Student: The target is a tail fiber assembly protein from Enterobacteriaceae: MDNKMLTLKNLTRYTPETYISGVIYLRDDEGNDWYESQKLFREDTWKIVYGDDGIICSCAKDVSMLYPVDMSVTEVEALPAGFDADLTWRFDGTSIVKIPQQSV

The starting nanobody is: QVQLQESGGGLVQPGGSLRLSCAASGSIFNILMEGWYRQTPGNQRELVATIKSDGSTNYADSLKGRFTISRENAENTVYLQMNSLKPEDTAIYYCKYYEDISPFARLRYWGQGTQVTVSS

Structure prediction before any mutation:
């Protein structure tokens, strides 16, 4: 069984040939549509949403809850202890890591 | 559409200081975090500093102590104070905002960039 985790990189707005007015459509770097690609994610994984700097800004098990405009989506099998999509965690391409925080 | 515009860049001598600012043209609902990034040709944008809505900050380790990020809450404006500038700080500096629509929908905005050049 292939255990490769799916990633859609750089989902940006586009207008498909057939569209519903008022719906924002996204496609990744390879031209894969966001809505059609959702069925390719495993149901038992977490989906993390992150920008080009890796900062994780959203997370859900149900990929259809996510709205990843100008972001990437990667599925992972588990979240680190204490994880929250609170901009204190980043995805480095392999792992979810904590961003050091400093107070004033 | 929201657009961010940096200002305050320019040419400065080594050891000098500059203060960058970033303003939005348009309405941003609930800013979650602002940040400054910089980029040299052929390289990825690198983090300089971030500030979250609760006032907590984060800096790139190599820049800590020379650069200070701050925010003017009433104006939704973020600043970067850059002191003791070195030629290696020469780069295009970009601001970035995260808007909090919901826990599942956060929008990210990049500024257009401002050039900082530190001559030798």
């Amino acid at each position: 069984m292939d255990n490769k985790m799916l990633t859609l990189k750089n989902l940006t707005r586009y207008t498909p040939e057939t569209y519903i007015s008022g719906v924002i459509y996204l496609r990744d770097d390879e031209g894969n549509d966001w809505y059609e690609s959702q069925k390719l994610f495993r149901e038992d994984t977490w989906k993390i949403v992150y920008g080009d700097d890796g900062i994780i800004c959203s997370c859900a098990k149900d990929v259809s809850m996510l709205y990843p405009v100008d972001m990437s989506v990667t599925e992972v099998e588990a979240l680190p202890a204490g994880f929250d999509a609170d901009l204190t965690w980043r995805f480095d391409g392999t792992s979810i890591v904590k961003i050091p925080q400093q107070s004033v | 559409q929201v657009q961010l515009q940096e200002s305050g860049g320019g040419l400065v001598q080594p050891g000098g200081s500059l203060r960058l600012s970033c303003a939005a043209s348009g309405s941003i609902f609930n800013i979650l975090m602002e940040g400054w990034y910089r980029q040299t040709p052929g390289n990825q944008r690198e983090l300089v500093a971030t500030i979250k809505s609760d006032g907590s900050t984060n800096y790139a380790d190599s820049l800590k102590g020379r650069f200070t990020i701050s925010r003017e809450n009433a104006e939704n404006t973020v600043y970067l104070q850059m002191n003791s500038l070195k030629p290696e700080d020469t780069a295009i500096y970009y601001c970035k905002y995260y808007e909090d629509i919901s826990p599942f929908a956060r929008l990210r905005y990049w500024g257009q960039g401002t050039q900082v050049t530190v001559s030798s």

How does it sit?

Tutor: Every structure and binding outcome here is computed, not measured. The nanobody's CDR3 loop lies across the target's Cys57 to Met71 region, with its Lys96 and Arg108 forming salt bridges to target Asp53 and Asp52, respectively. CDR1 rests on target Leu87, and CDR2 pairs backbones with target Gln102.

Student: Binder Lys52 hydrogen-bonds to the backbone of target Asp86. What does Lys52Leu do?

Tutor: It is predicted to improve binding greatly, and this design becomes the current lead. Leucine packs against target Gln101, while binder Met33, Ser56 and Asn58 gain contacts with target Ile55, Gln101 and Ile99, respectively. A shorter, uncharged side chain may let CDR2 settle closer.

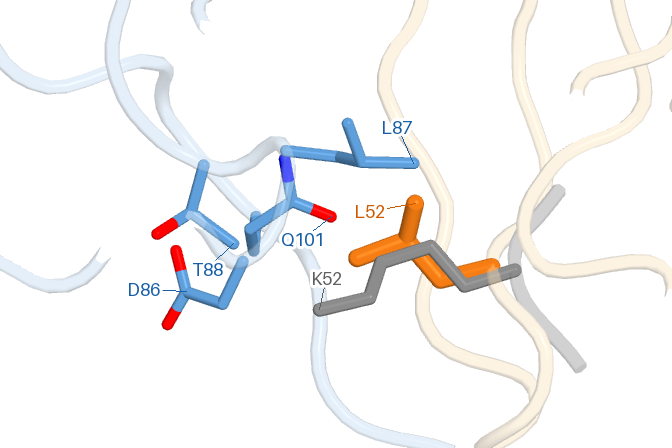
Lys52Leu, old side chain gray and new orange, with target Asp86, Leu87, Thr88 and Gln101 in blue. Dashes in these pictures mark polar contacts in a single prediction; the text goes by what most predictions agree on, which may be fewer bonds.

Student: Binder Phe104 lies against target Ala60, Met65 and Leu66. What about Phe104Tyr?

Tutor: Predicted binding is about the same, so the lead stays. Tyrosine keeps that packing and the backbone bond to target Tyr67; its hydroxyl seems to add nothing.

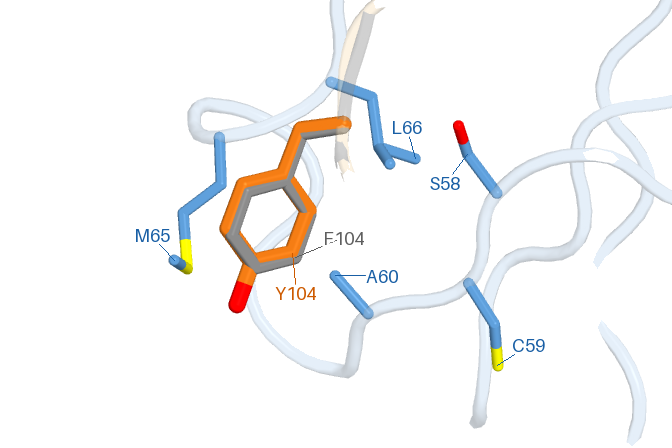
Phe104Tyr beside target Ala60, Met65 and Leu66.

Student: And Arg108Tyr, at the salt bridge to target Asp52?

Tutor: The calculation strongly disfavors it. Tyrosine contacts target Asp70 and Met71, and binder Lys96 picks up Asp52, but in this setting that apparently cannot replace arginine's charge pairing.

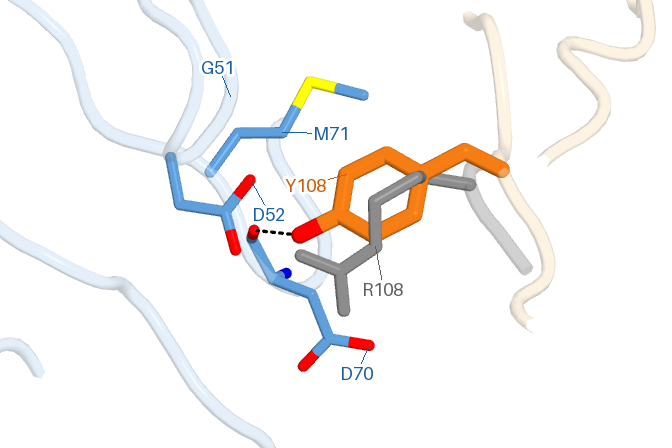
Arg108Tyr with target Asp52, Asp70 and Met71.

Student: Take Phe29Ser, Asp54Ser, Tyr98Ile and Pro103Ile together. Phe29 has no stable contact, Asp54 grazes target Val104, Tyr98 touches target Met71 and Leu87, and Pro103's backbone bonds to target Ser58.

Tutor: That design is predicted to bind worse. Ile98 keeps Leu87 but loses Met71, and Ile103 loses the hydrogen bond. Either loss could matter, but the mutations aren't separated.

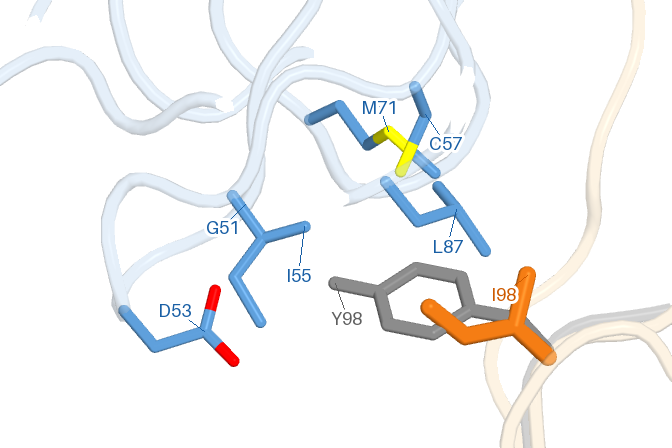
Tyr98Ile among target Ile55, Met71 and Leu87.

Student: What about Ser56Leu, Asn58Ser, Ala105Val and Arg108Phe? The old residues contact target Gln101, Ile99, Tyr67 and Asp52, respectively.

Tutor: They are expected to reduce affinity sharply. Leu56 trades a hydrogen bond for packing, Ser58 bonds to target Pro100's backbone, and Val105 stays on Tyr67. Phe108 forms no salt bridge, and binder Phe104 loses its backbone bond to Tyr67. The lost polar contacts may share the blame.

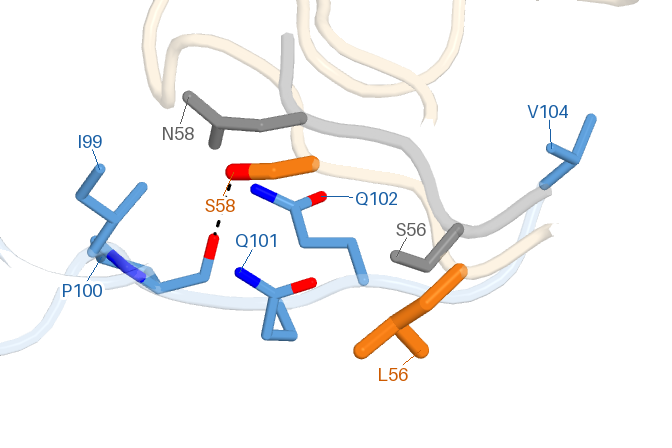
Asn58Ser and Ser56Leu near target Ile99, Pro100 and Gln101.

Student: Suppose we combine Lys96Asp, Ala105Thr, Arg106Glu and Arg108Gln. Lys96 and Arg108 pair with the target's aspartates, Ala105 touches target Tyr67, and Arg106 bonds to the backbones of target Cys57 and Ala85.

Tutor: Predicted binding is far worse, and the nanobody cannot be placed reliably. Removing positive charges and adding negative ones near an acidic patch probably causes repulsion.

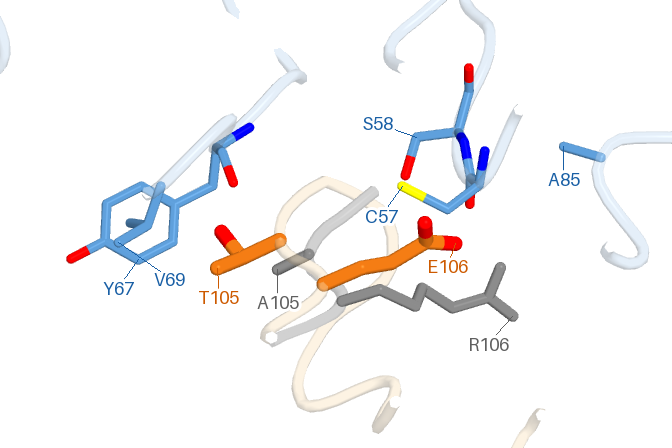
Arg106Glu and Ala105Thr overlaid on the lead's pose, near target Cys57, Tyr67 and Ala85.

Student: And Arg106Lys alone, at those same backbone bonds?

Tutor: It is predicted to impair binding severely. Lysine keeps target Cys57 but loses target Ala85. Charge alone seems insufficient; arginine's broad guanidinium group may fit better.

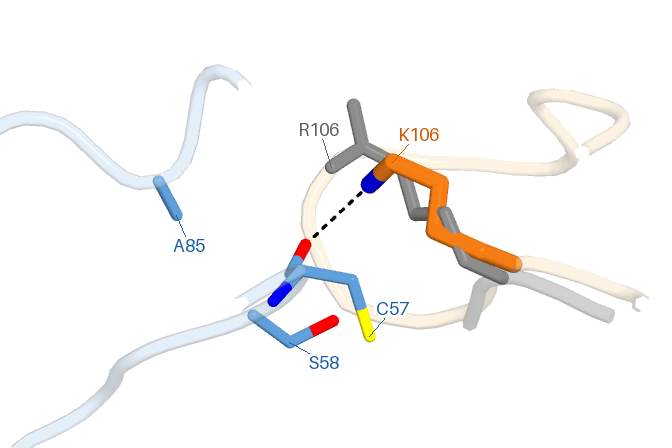
Arg106Lys with target Cys57, Ser58 and Ala85.

Student: How does Arg108Gly fare, changing the partner of target Asp52?

Tutor: It is disfavored by the calculation. Glycine merely brushes target Met71, and the lost salt bridge is the likely cost, although binder Lys96 reaches Asp52 instead.

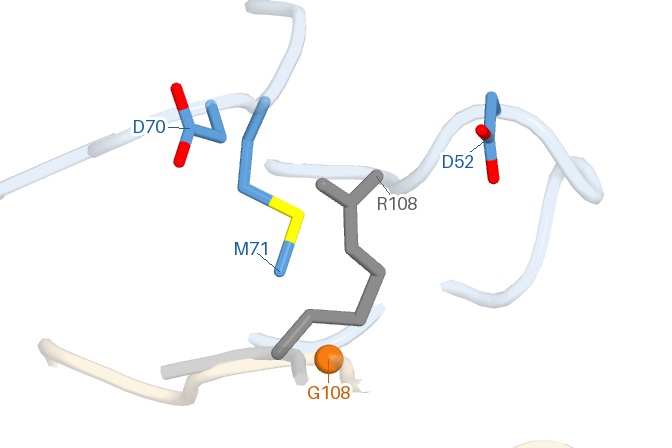
Arg108Gly near target Asp52, Asp70 and Met71.

Student: Binder Met33 rests on target Ile55 and Leu87. What about Met33Trp?

Tutor: Expected affinity drops steeply. Tryptophan touches the same residues, so the contacts don't explain it; perhaps the rigid ring is too bulky.

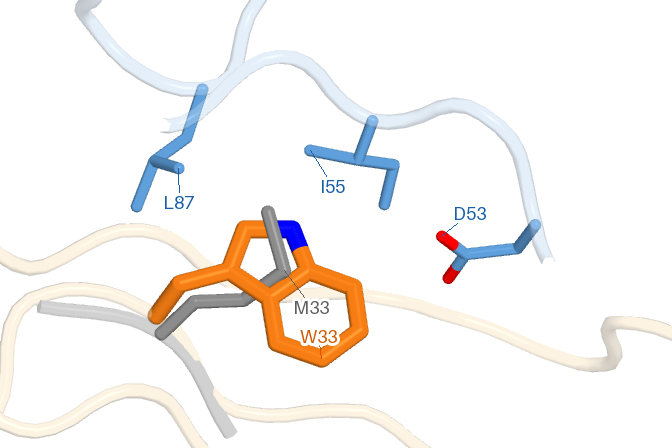
Met33Trp beside target Ile55 and Leu87.

Student: And Asn58Leu, where asparagine touches target Ile99?

Tutor: The design is predicted to bind much worse, even though leucine keeps Ile99 and adds target Pro100. The contacts offer no clear reason.

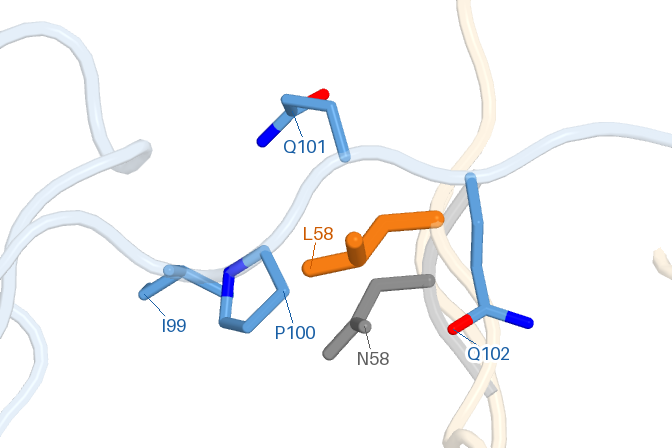
Asn58Leu with target Ile99 and Pro100.

Student: What does Tyr98Phe do to the ring lying on target Met71 and Leu87?

Tutor: It is strongly disfavored by the calculation. Phenylalanine keeps both and adds target Cys57. The missing hydroxyl presumably matters, possibly through nearby target Asp53.

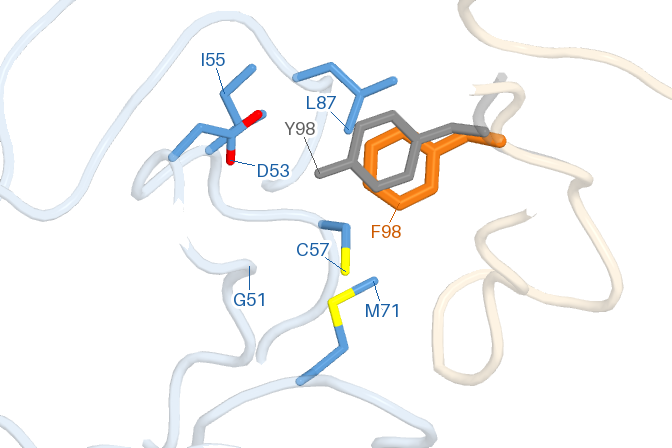
Tyr98Phe among target Asp53, Cys57, Met71 and Leu87.

Student: Consider Met33Leu, Glu34Lys, Asp54Ser and Arg108Tyr. Met33 touches target Ile55 and Leu87, Glu34 has no stable contact, Asp54 grazes target Val104, and Arg108 pairs with target Asp52.

Tutor: Together they are expected to enhance affinity, and all four enter the current lead. Leu33 keeps both contacts, while Lys34 and Ser54 make no lasting ones. Tyr108 packs against target Gly51, Asp52, Asp70 and Met71, hydrogen-bonding to Asp52 and Asp70's backbone, and binder Lys96 bridges to Asp52 too. Arg108Tyr alone is disfavored, so context matters. Perhaps the mutations at 34 and 54 offset the lost positive charge, but none can take individual credit.

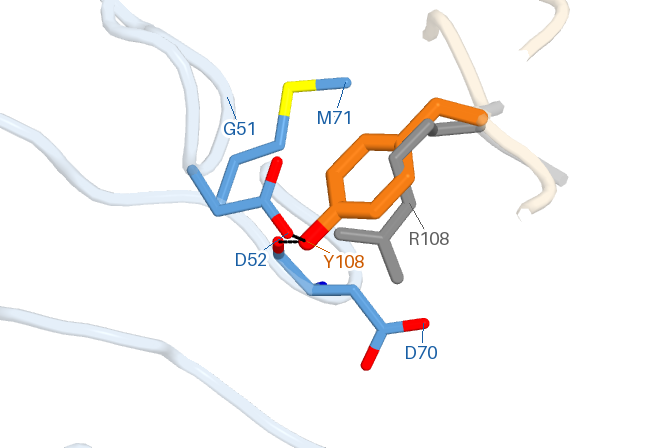
Arg108Tyr with target Gly51, Asp52, Asp70 and Met71.

Student: What about Phe104Tyr on this lead, where phenylalanine still meets target Ala60, Met65 and Leu66?

Tutor: The calculation is again indifferent, and phenylalanine stays. The contacts are unchanged, suggesting that either ring serves.

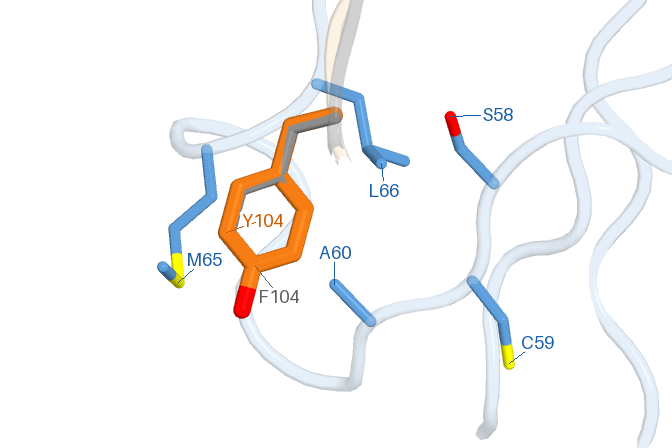
Phe104Tyr against target Ala60, Met65 and Leu66.

Student: Binder Ala105 touches target Tyr67. What does Ala105Phe do?

Tutor: It is predicted to improve binding and joins the current lead. The ring spans target Ile24, Tyr67 and Val69, probably covering hydrophobic surface that alanine cannot reach. Binder Arg106 loses its bond to target Ala85, so that bond appears dispensable here.

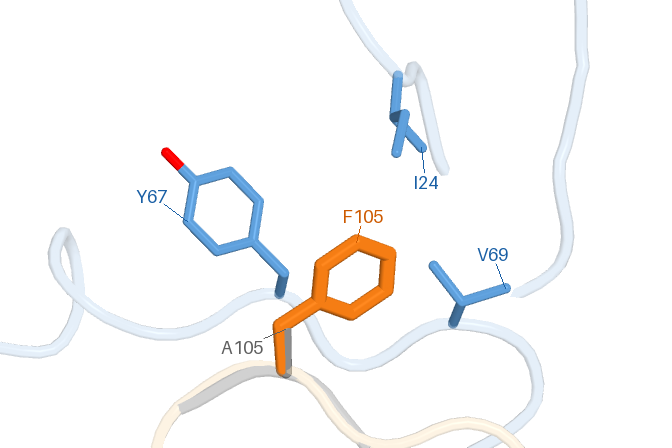
Ala105Phe with target Ile24, Tyr67 and Val69.

Student: And Leu33Phe, where leucine now rests on target Leu87?

Tutor: That design is predicted to bind far worse. Phenylalanine adds target Ile55, but binder Tyr98 loses its packing against target Asp53. As with tryptophan, an aromatic ring may crowd this spot.

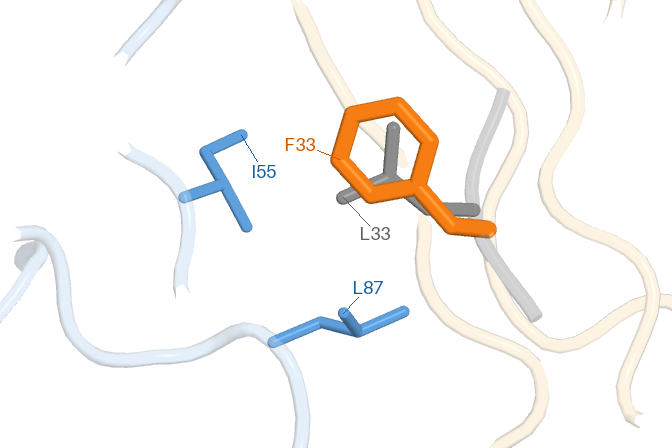
Leu33Phe beside target Ile55 and Leu87.

Student: Binder Leu32 also touches target Leu87. How about Leu32Pro?

Tutor: A large loss of affinity is expected. Proline still meets Leu87, but binder Tyr98 loses packing against target Asp53, Ile55 and Met71. Proline's constrained backbone may reshape CDR1 and disturb its neighbors.

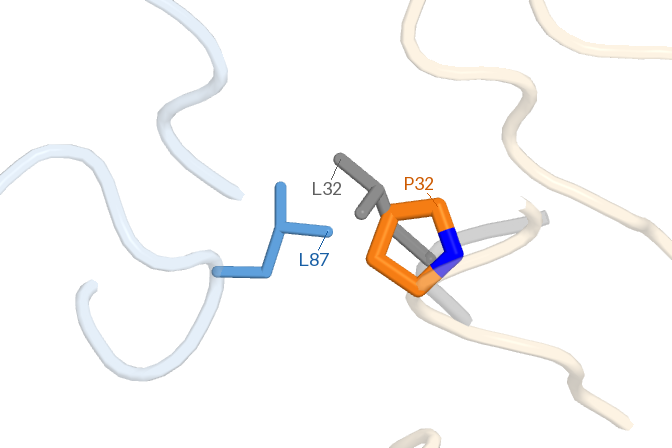
Leu32Pro beside target Leu87.

Student: Take Pro103Thr, Phe105Ser, Arg106Tyr and Tyr108Leu. The old residues contact target Ser58, the Tyr67 patch, Cys57 and the Asp52 region, respectively.

Tutor: The combination is predicted to impair binding greatly. Ser105 keeps only Tyr67, while Thr103, Tyr106 and Leu108 all lack their predecessors' hydrogen bonds. These losses probably add up, though their shares are unknown.

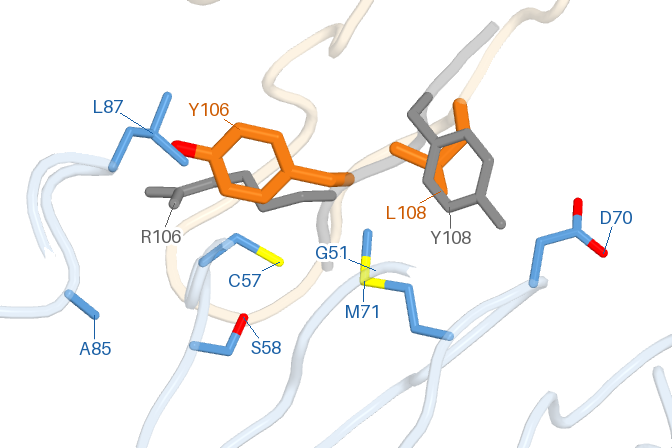
Arg106Tyr and Tyr108Leu with target Cys57, Asp70, Met71 and Leu87.

Student: Which design comes out best?

Tutor: The one carrying Met33Leu, Glu34Lys, Lys52Leu, Asp54Ser, Ala105Phe and Arg108Tyr. It has a confidently modelled interface and is predicted to bind far better than the start: QVQLQESGGGLVQPGGSLRLSCAASGSIFNILLKGWYRQTPGNQRELVATILSSGSTNYADSLKGRFTISRENAENTVYLQMNSLKPEDTAIYYCKYYEDISPFFRLYYWGQGTQVTVSS

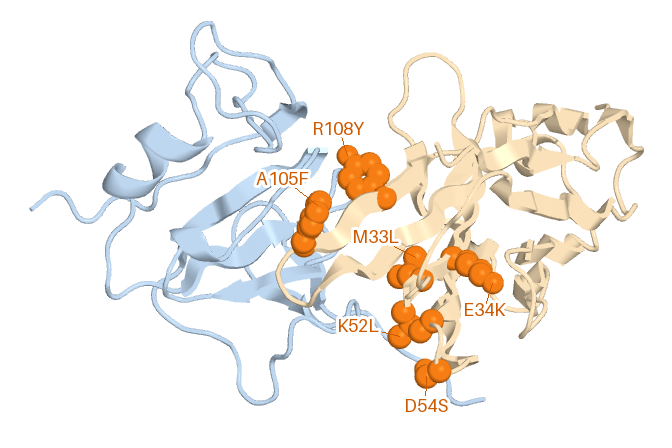
The final complex, target pale blue and binder pale orange, with side chains that differ from the start as orange spheres.

Student: So what does this target want from a binder?

Tutor: The predictions favor an aromatic CDR3 with well-placed polar groups. That means Tyr98 with its hydroxyl, hydrogen-bonded to target Asp53 in the final design, phenylalanine or tyrosine at 104, and Phe105 over target Ile24, Tyr67 and Val69. They also favor Lys96 facing target Asp52 and Asp53, and arginine at 106 against target Cys57. Position 108 does best when it engages Asp52, through arginine or, with the accompanying mutations, tyrosine.

Elsewhere in the binder, they favor leucines at 32 and 33 on target Leu87, leucine at 52 and asparagine at 58. They disfavor aromatic rings at 33, proline at 32, leucine at 58 and, judging from one combined design, acidic replacements for CDR3's basic residues.